The starting design is a 122-residue nanobody against the bacterial sulfur reduction protein DsrE. It rests mainly on its CDR2 and CDR3 loops, which cover a patch of helices and loops on the target.

Target sequence: MHFVISATYGPTDPTRAMLPFIFAATALQDGDKVTLMLFADSVFTAVDGVAGKLVPVGPPNKYEDVVAHANATVLVCKPCLEARGLNGGALDRRVRLGGMNDFHAAAKEADAKVINF

Starting nanobody: QVQLQESGGGLVQAGGSLRLSCAKSGRTDGIKRMGWFRQAPGKEREFVAAIVLLLGITNYADSVKGRFTILRDKGMNTAYLQMNSLEPEDTAVYYCAASLTFLVAEKYWTFWGQGTQVTVSS

The predicted pose of the binder on its target:
Amino acid sequence: MHFVISATYGPTDPTRAMLPFIFAATALQDGDKVTLMLFADSVFTAVDGVAGKLVPVGPPNKYEDVVAHANATVLVCKPCLEARGLNGGALDRRVRLGGMNDFHAAAKEADAKVINF
Amino acid sequence: QVQLQESGGGLVQAGGSLRLSCAKSGRTDGIKRMGWFRQAPGKEREFVAAIVLLLGITNYADSVKGRFTILRDKGMNTAYLQMNSLEPEDTAVYYCAASLTFLVAEKYWTFWGQGTQVTVSS
């Protein structure tokens, strides 16, 4: 199965910021493929050094389990990042820049299931 | 209402350093960023530096990278601008600003200080 996931909540709401990563980690453990797109404030979660400081209420922080996984593609919205004063140089090296076109293309794949956080 | 109080401006020789301070007070819940803008005579106001208060993430104008550092205190009530290796082109009125958003374009900065003059002589 291919899960195509969007996220919008940033690390100043750490529980909501982590929910897409928790779902993605569960899917990856089941052998599924994941495309995770970070929009809006969620782009901050992928800034180097930020995710390790998140203390969500509930399940443990799953950021590393996702970004390190061979079956996960983590995309960061480039215009969202730039509107917040950053560029790709600020990001974790394991994520990629992307945009709505990339999310739309993944969401159109025949085996895709789309989930929005 | 949010109040921003600036201090630390003045006259300095080229190559020197200054540290600006900006304290916020009043109803400051919801402020996500503090930052600094500057305006030289006859020029548009330009962005200098910003910090995301809760996360410590910073961003800088290209013209000041490596020379200026934005910092905040532990209580997140004061932002500082440490200005090193000052050049005559840094001469301007420096404004502290605060934002209820994470966005950096000037229109998203809701609260502004009165400005403090920084003059860099050759």

Residues are numbered sequentially along each chain, not by an antibody scheme. The binder's V52, L55, I57 and F102 gather around the target's F44, while its L54, L55 and F102 meet the target's T12. Along the target's A83 to G85 stretch lie the binder's N59, L103 and V104, with R33 from CDR1 hydrogen bonding to the backbone there. All structures and outcomes here are computed predictions, judged at the interface, rather than measurements.

## Trial 1: V104T

Say we put V104T into the binder: gain, loss, or no real change in binding? No real change is predicted, so the starting design remains the current lead.

V104 in CDR3 forms a backbone-to-backbone hydrogen bond with the target's A83 and lies against R84 and G85. The similarly shaped threonine keeps all this and adds a hydrogen bond to the A83 backbone, which may only repay the cost of taking its hydroxyl out of water.

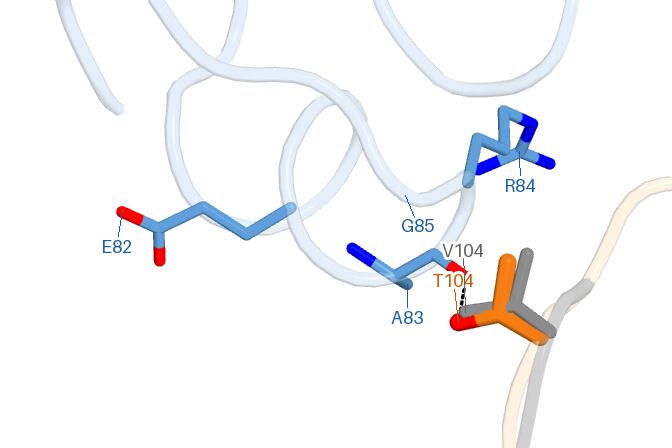
V104T beside the target's A83, R84 and G85, with the old side chain gray, the new one orange and target residues blue. Throughout, dashed lines are the polar contacts of just the one model drawn; the description keeps to bonds found in a majority of the models.

## Trial 2: F102V

True or false: the F102V variant and the current lead bind about equally? False; the variant is predicted to bind worse and is dropped.

F102 in CDR3 spans the target's T12, D41 and F44. Valine keeps F44 and picks up R84 but loses the other two, suggesting that it is too small to replace the ring.

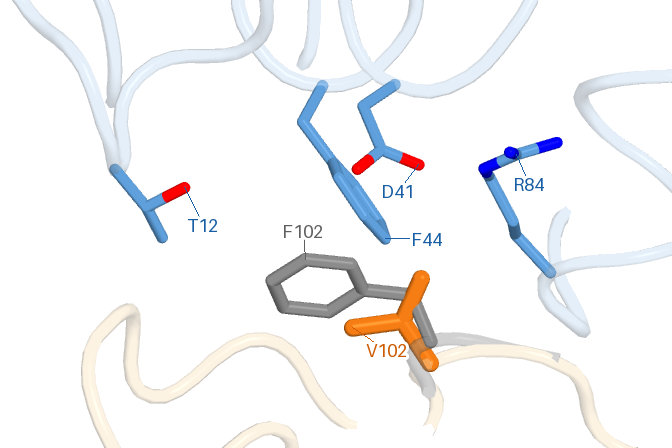
F102V with the target's T12, D41, F44 and R84.

## Trial 3: G30R

How does G30R change binding? It leaves predicted binding about as it is, and the current lead stands.

Neither glycine nor arginine at this CDR1 position keeps in contact with the target, so the added charge probably has little to act on.

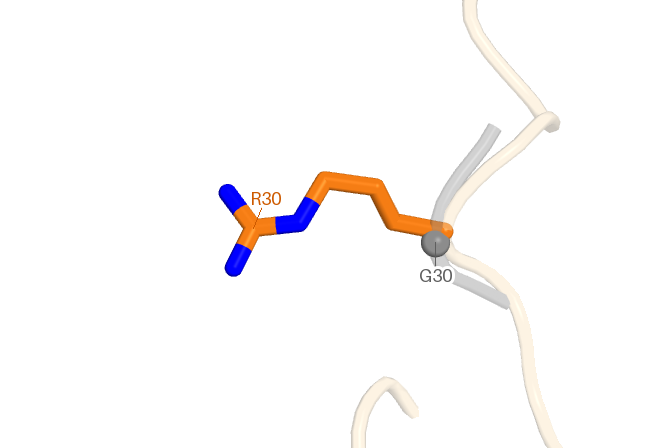
G30R, with no target residue near enough to draw.

## Trial 4: N59R

Suppose we introduce N59R: gain, loss, or no real change? Modelled binding shows no real change, and the swap is not kept.

Arginine rests on the target's G85, as this CDR2 asparagine does. Nearby, the binder's L54 and L55 gain contacts with the target's P11 and V50 respectively, while its V52 leaves the target's F44 and its I57 leaves L86. These shifts may roughly cancel.

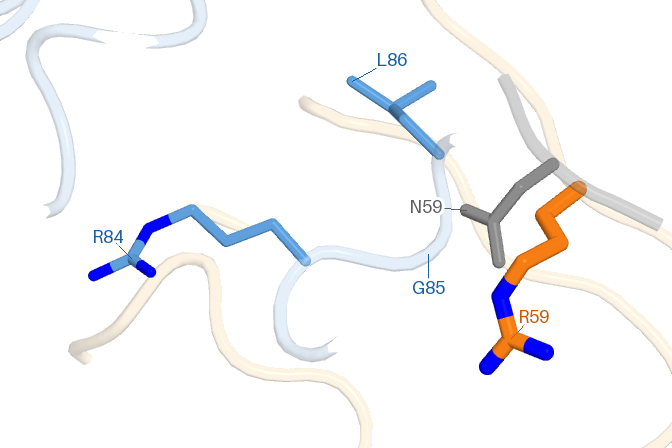
N59R with the target's R84, G85 and L86.

## Trial 5: R33H and V104Y

Is it true that a variant with R33H and V104Y binds about as well as the current lead? No; it is expected to bind worse, and both swaps are discarded.

The binder's R33 hydrogen bonds to the backbone of the target's R84, whereas the shorter histidine makes no lasting contact. Y104 preserves valine's contacts, and the binder's N59 gains a hydrogen bond to the target's G85 backbone. Losing arginine's bond is a plausible cause, but neither swap is tested alone.

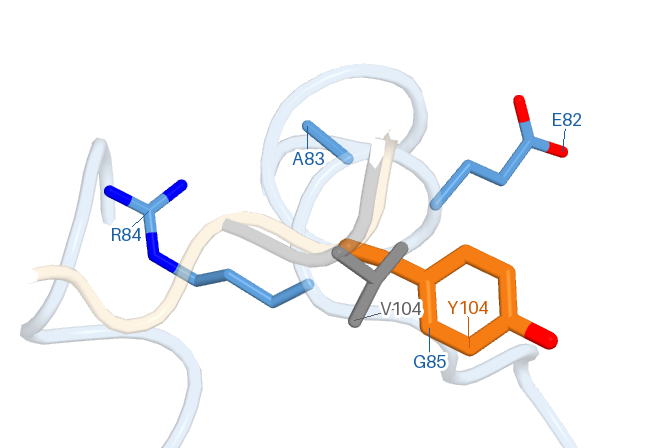
V104Y with the target's A83, R84 and G85.

## Trial 6: F102I

What does F102I do to binding? It sharply erodes predicted binding, so phenylalanine stays.

The variant cannot be placed reliably on the target, so its contacts are unknown. Isoleucine is hydrophobic but branched, like valine, and may be a poor substitute for a flat ring lying across the target's T12, D41 and F44.

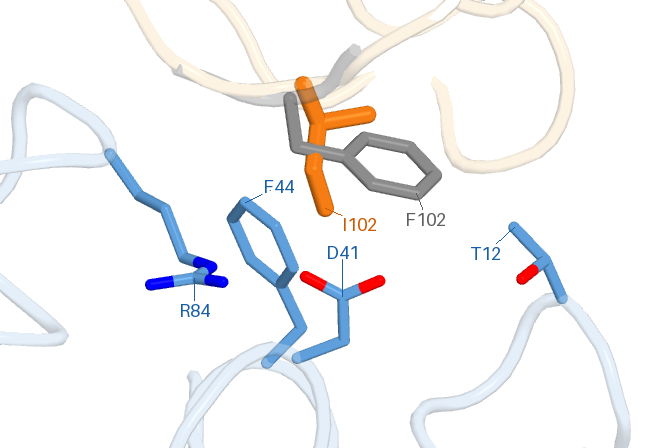
F102I with the target's T12, D41, F44 and R84.

## Trial 7: L55P

Say we build in L55P: gain, loss, or no real change? A large loss is predicted, and the current lead holds.

L55 in CDR2 nestles against the target's P11, T12 and F44. With proline, no trustworthy bound arrangement emerges. Proline has less reach and restricts the backbone, so it may both remove packing and distort the loop.

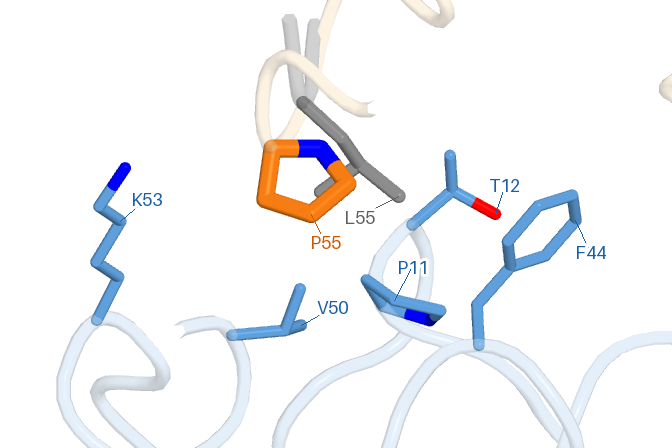
L55P with the target's P11, T12, F44 and V50.

## Trial 8: L103Y

True or false: the L103Y variant and the current lead bind about equally? False; the variant is predicted to bind better and becomes the current lead.

Both leucine and tyrosine at this CDR3 position lie against the target's helical A83 and R84. The partners are unchanged, but a broad aromatic ring may cover them better, particularly the long arginine side chain.

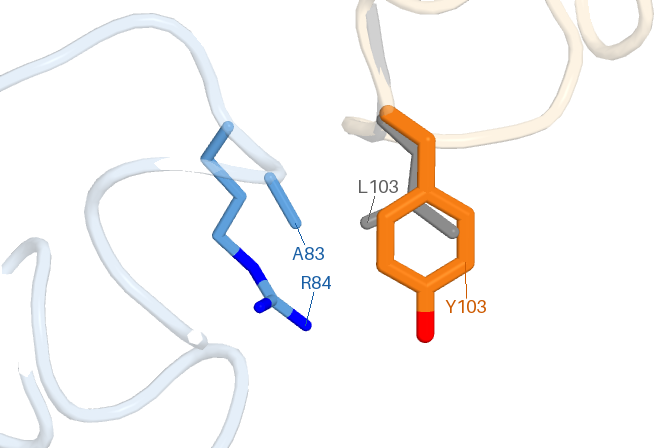
L103Y with the target's A83 and R84.

## Trial 9: G30R, F102Y and Y103L

How do G30R, F102Y and Y103L together change binding? They erode computed binding, and none is kept.

The binder's R30 again finds no stable partner. In the current lead, F102 touches the target's D41, F44 and R84; tyrosine keeps the first two, loses R84 and hydrogen bonds to T12. L103 still meets the target's A83 and R84 but undoes the previous favorable swap. That reversal could explain the decline, leaving the effect of F102Y uncertain.

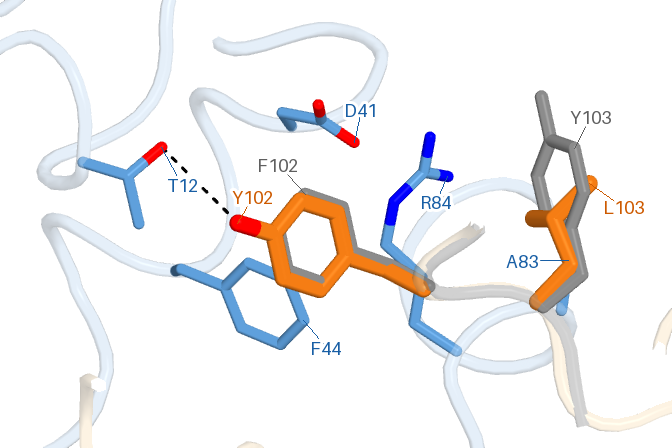
F102Y and Y103L with the target's T12, D41, F44, A83 and R84.

## Trial 10: V52L and T58L

Suppose we make V52L and T58L in CDR2: gain, loss, or no real change? The prediction is a large loss, and the pair is dropped.

L52 touches the target's F44, as valine does. T58 only grazes the target's L86, and L58 has no persistent contact. The binder's N59 gains a hydrogen bond to the target's G85 backbone. These contacts do not explain so large a loss, and either swap could be responsible.

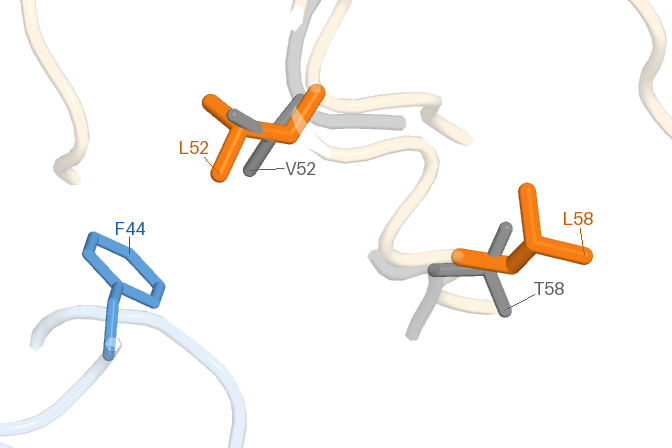
V52L and T58L with the target's F44.

## Trial 11: L54E

Does the L54E variant bind about as well as the current lead? No; it is modelled to bind better, and E54 is carried forward.

Both side chains at this CDR2 position rest on the target's T12, so the contacts leave the gain unexplained. Glutamate may keep that packing through its carbon stem while offering its charged tip to water.

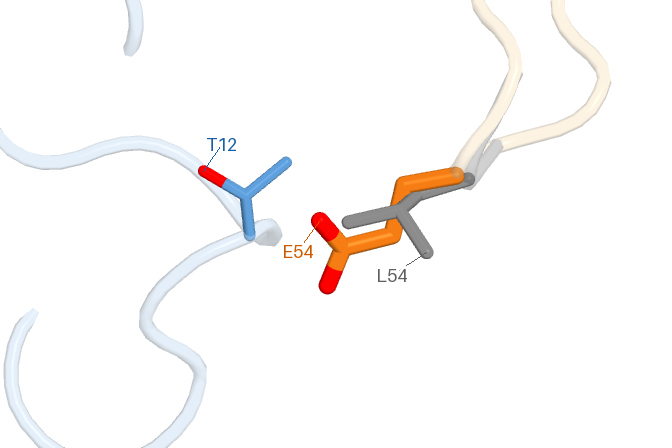
L54E with the target's T12.

## Trial 12: N59E

What does N59E do to binding? It greatly weakens predicted binding and is set aside.

Asparagine sits against the target's G85, whereas glutamate only brushes G85 and N87. The binder's I57 also loses the target's L86, though that happens with N59R at no clear cost. A likelier explanation is that a negative charge sits poorly near backbone carbonyl oxygens in this target loop.

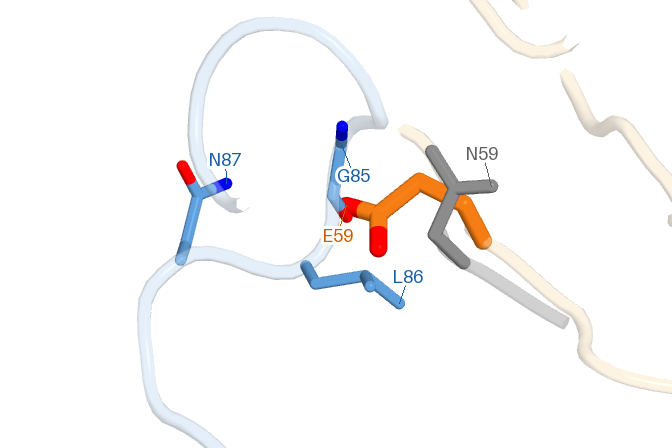
N59E with the target's G85, L86 and N87.

## Trial 13: I57F

Say we engineer in I57F: gain, loss, or no real change? A large loss is expected, so isoleucine stays.

I57 in CDR2 fits among the target's F44, V47, V50 and L86. Phenylalanine is bigger yet retains only F44 and V47, suggesting that its rigid ring is a poor shape for this hydrophobic patch.

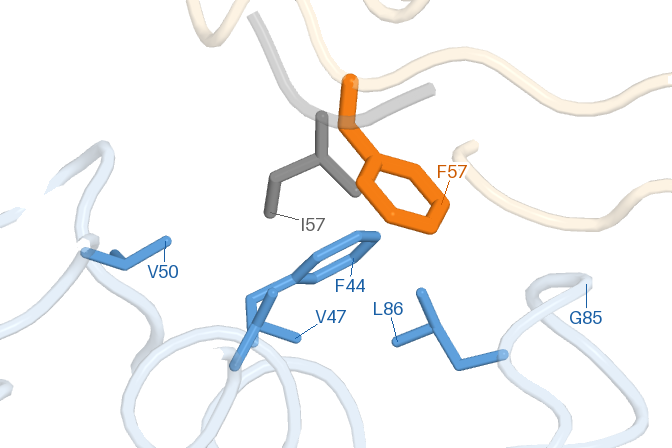
I57F with the target's F44, V47, V50 and L86.

## Trial 14: Y103S

True or false: the Y103S variant and the current lead bind about equally? False; the variant is predicted to bind far worse and is discarded.

Tyrosine covers the target's A83 and R84, while serine just skims A83. Together with the leucine result, this suggests that the position needs a broad packing surface, which a hydroxyl alone cannot supply.

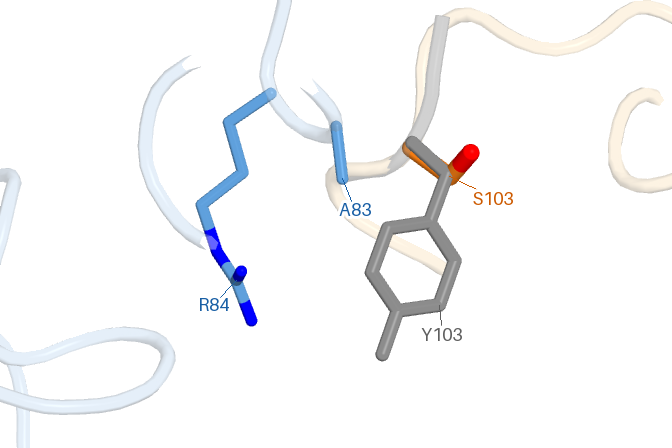
Y103S with the target's A83 and R84.

## Trial 15: N59T and W109Y

How do N59T and W109Y change binding? They boost predicted binding, and both enter the current lead.

T59 keeps asparagine's contact with the target's G85 and adds a hydrogen bond to its backbone. The binder's F102 also regains the target's T12. Neither W109 nor Y109 in CDR3 stays in touch with the target. The new bond may help, but an indirect effect of W109Y cannot be separated from it.

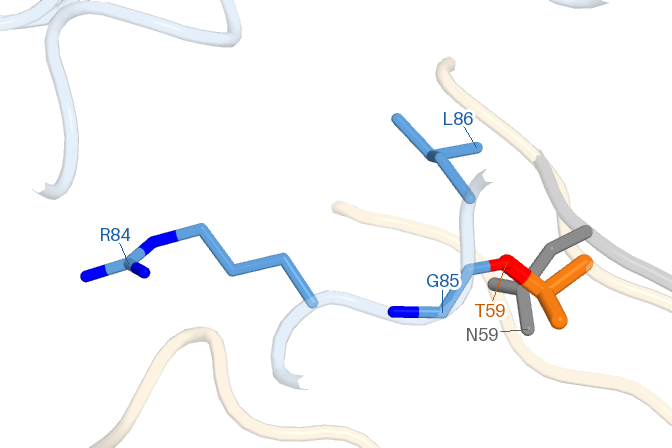
N59T with the target's R84, G85 and L86.

## Trial 16: G56D, T59N and V104Q

Suppose we combine G56D, T59N and V104Q: gain, loss, or no real change? A gain is computed, and this variant becomes the current lead.

Position 56 in CDR2 has no consistent target contact before or after. The restored N59 holds the target's G85 as threonine does, hydrogen bond included. Q104 keeps valine's backbone bond to the target's A83 and its packing against R84 and G85, while the binder's Y103 loses contact with A83. These contacts do not account for the gain, and no single swap can take the credit.

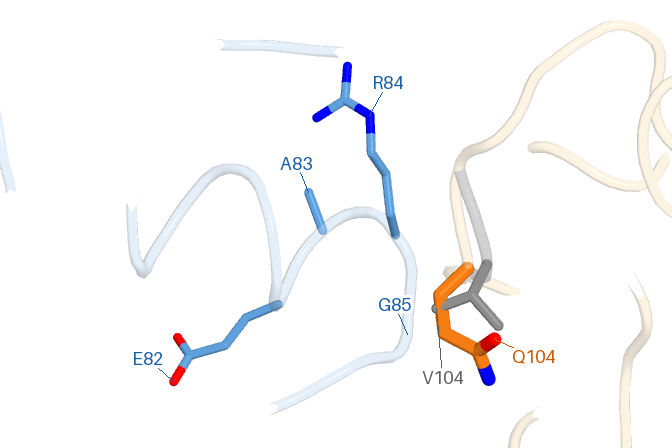
V104Q with the target's A83, R84 and G85.

## Trial 17: L55W

Is it true that the L55W variant and the current lead bind about equally? No; the variant is predicted to bind worse, so leucine stays.

Tryptophan keeps leucine's contacts with the target's P11, T12 and F44 and also reaches V50, but the binder's E54 loses touch with T12. The bulky ring may displace its neighbor and cost more than it adds.

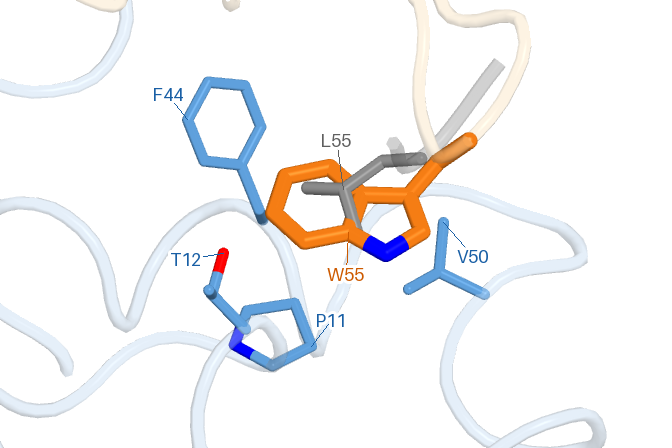
L55W with the target's P11, T12, F44 and V50.

## The final design

The best design overall comes from trial 16 and differs from the start by L54E, G56D, L103Y, V104Q and W109Y. It is predicted to bind far better than the starting nanobody, and its interface is modelled with confidence.

Final nanobody: QVQLQESGGGLVQAGGSLRLSCAKSGRTDGIKRMGWFRQAPGKEREFVAAIVLELDITNYADSVKGRFTILRDKGMNTAYLQMNSLEPEDTAVYYCAASLTFYQAEKYYTFWGQGTQVTVSS

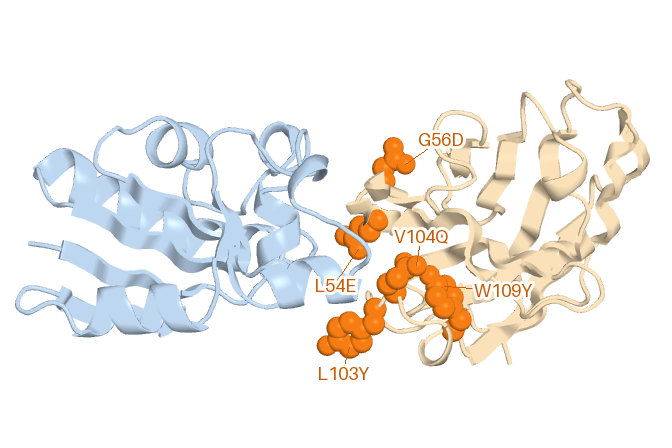
The whole final complex, with the target pale blue, the binder pale orange and side chains that differ from the start as orange spheres.

## What DsrE wants from a binder

The predictions favor a closely fitted hydrophobic cluster around the target's F44, built from the binder's V52, L55, I57 and F102. That means aliphatic side chains at the first three positions and a flat aromatic ring at 102. Beside the target's T12, glutamate is preferred to leucine at binder position 54.

Along the target's A83 to G85 stretch, they favor a broad side chain such as tyrosine at binder position 103. The best design also hydrogen bonds to the target's backbone through R33, N59 and the backbone of Q104. Small neutral polar residues suit position 59, while 104 accommodates valine, threonine or glutamine. The binder's D56, Q104 and Y109 arrive only in combined swaps, so their individual value is unknown.

The predictions argue against valine or isoleucine at binder position 102, serine at 103, proline or tryptophan at 55, phenylalanine at 57 and glutamate at 59. The pairs R33H with V104Y and V52L with T58L also fare poorly. On this target, extra bulk or an extra hydrogen bond does not by itself ensure better predicted binding.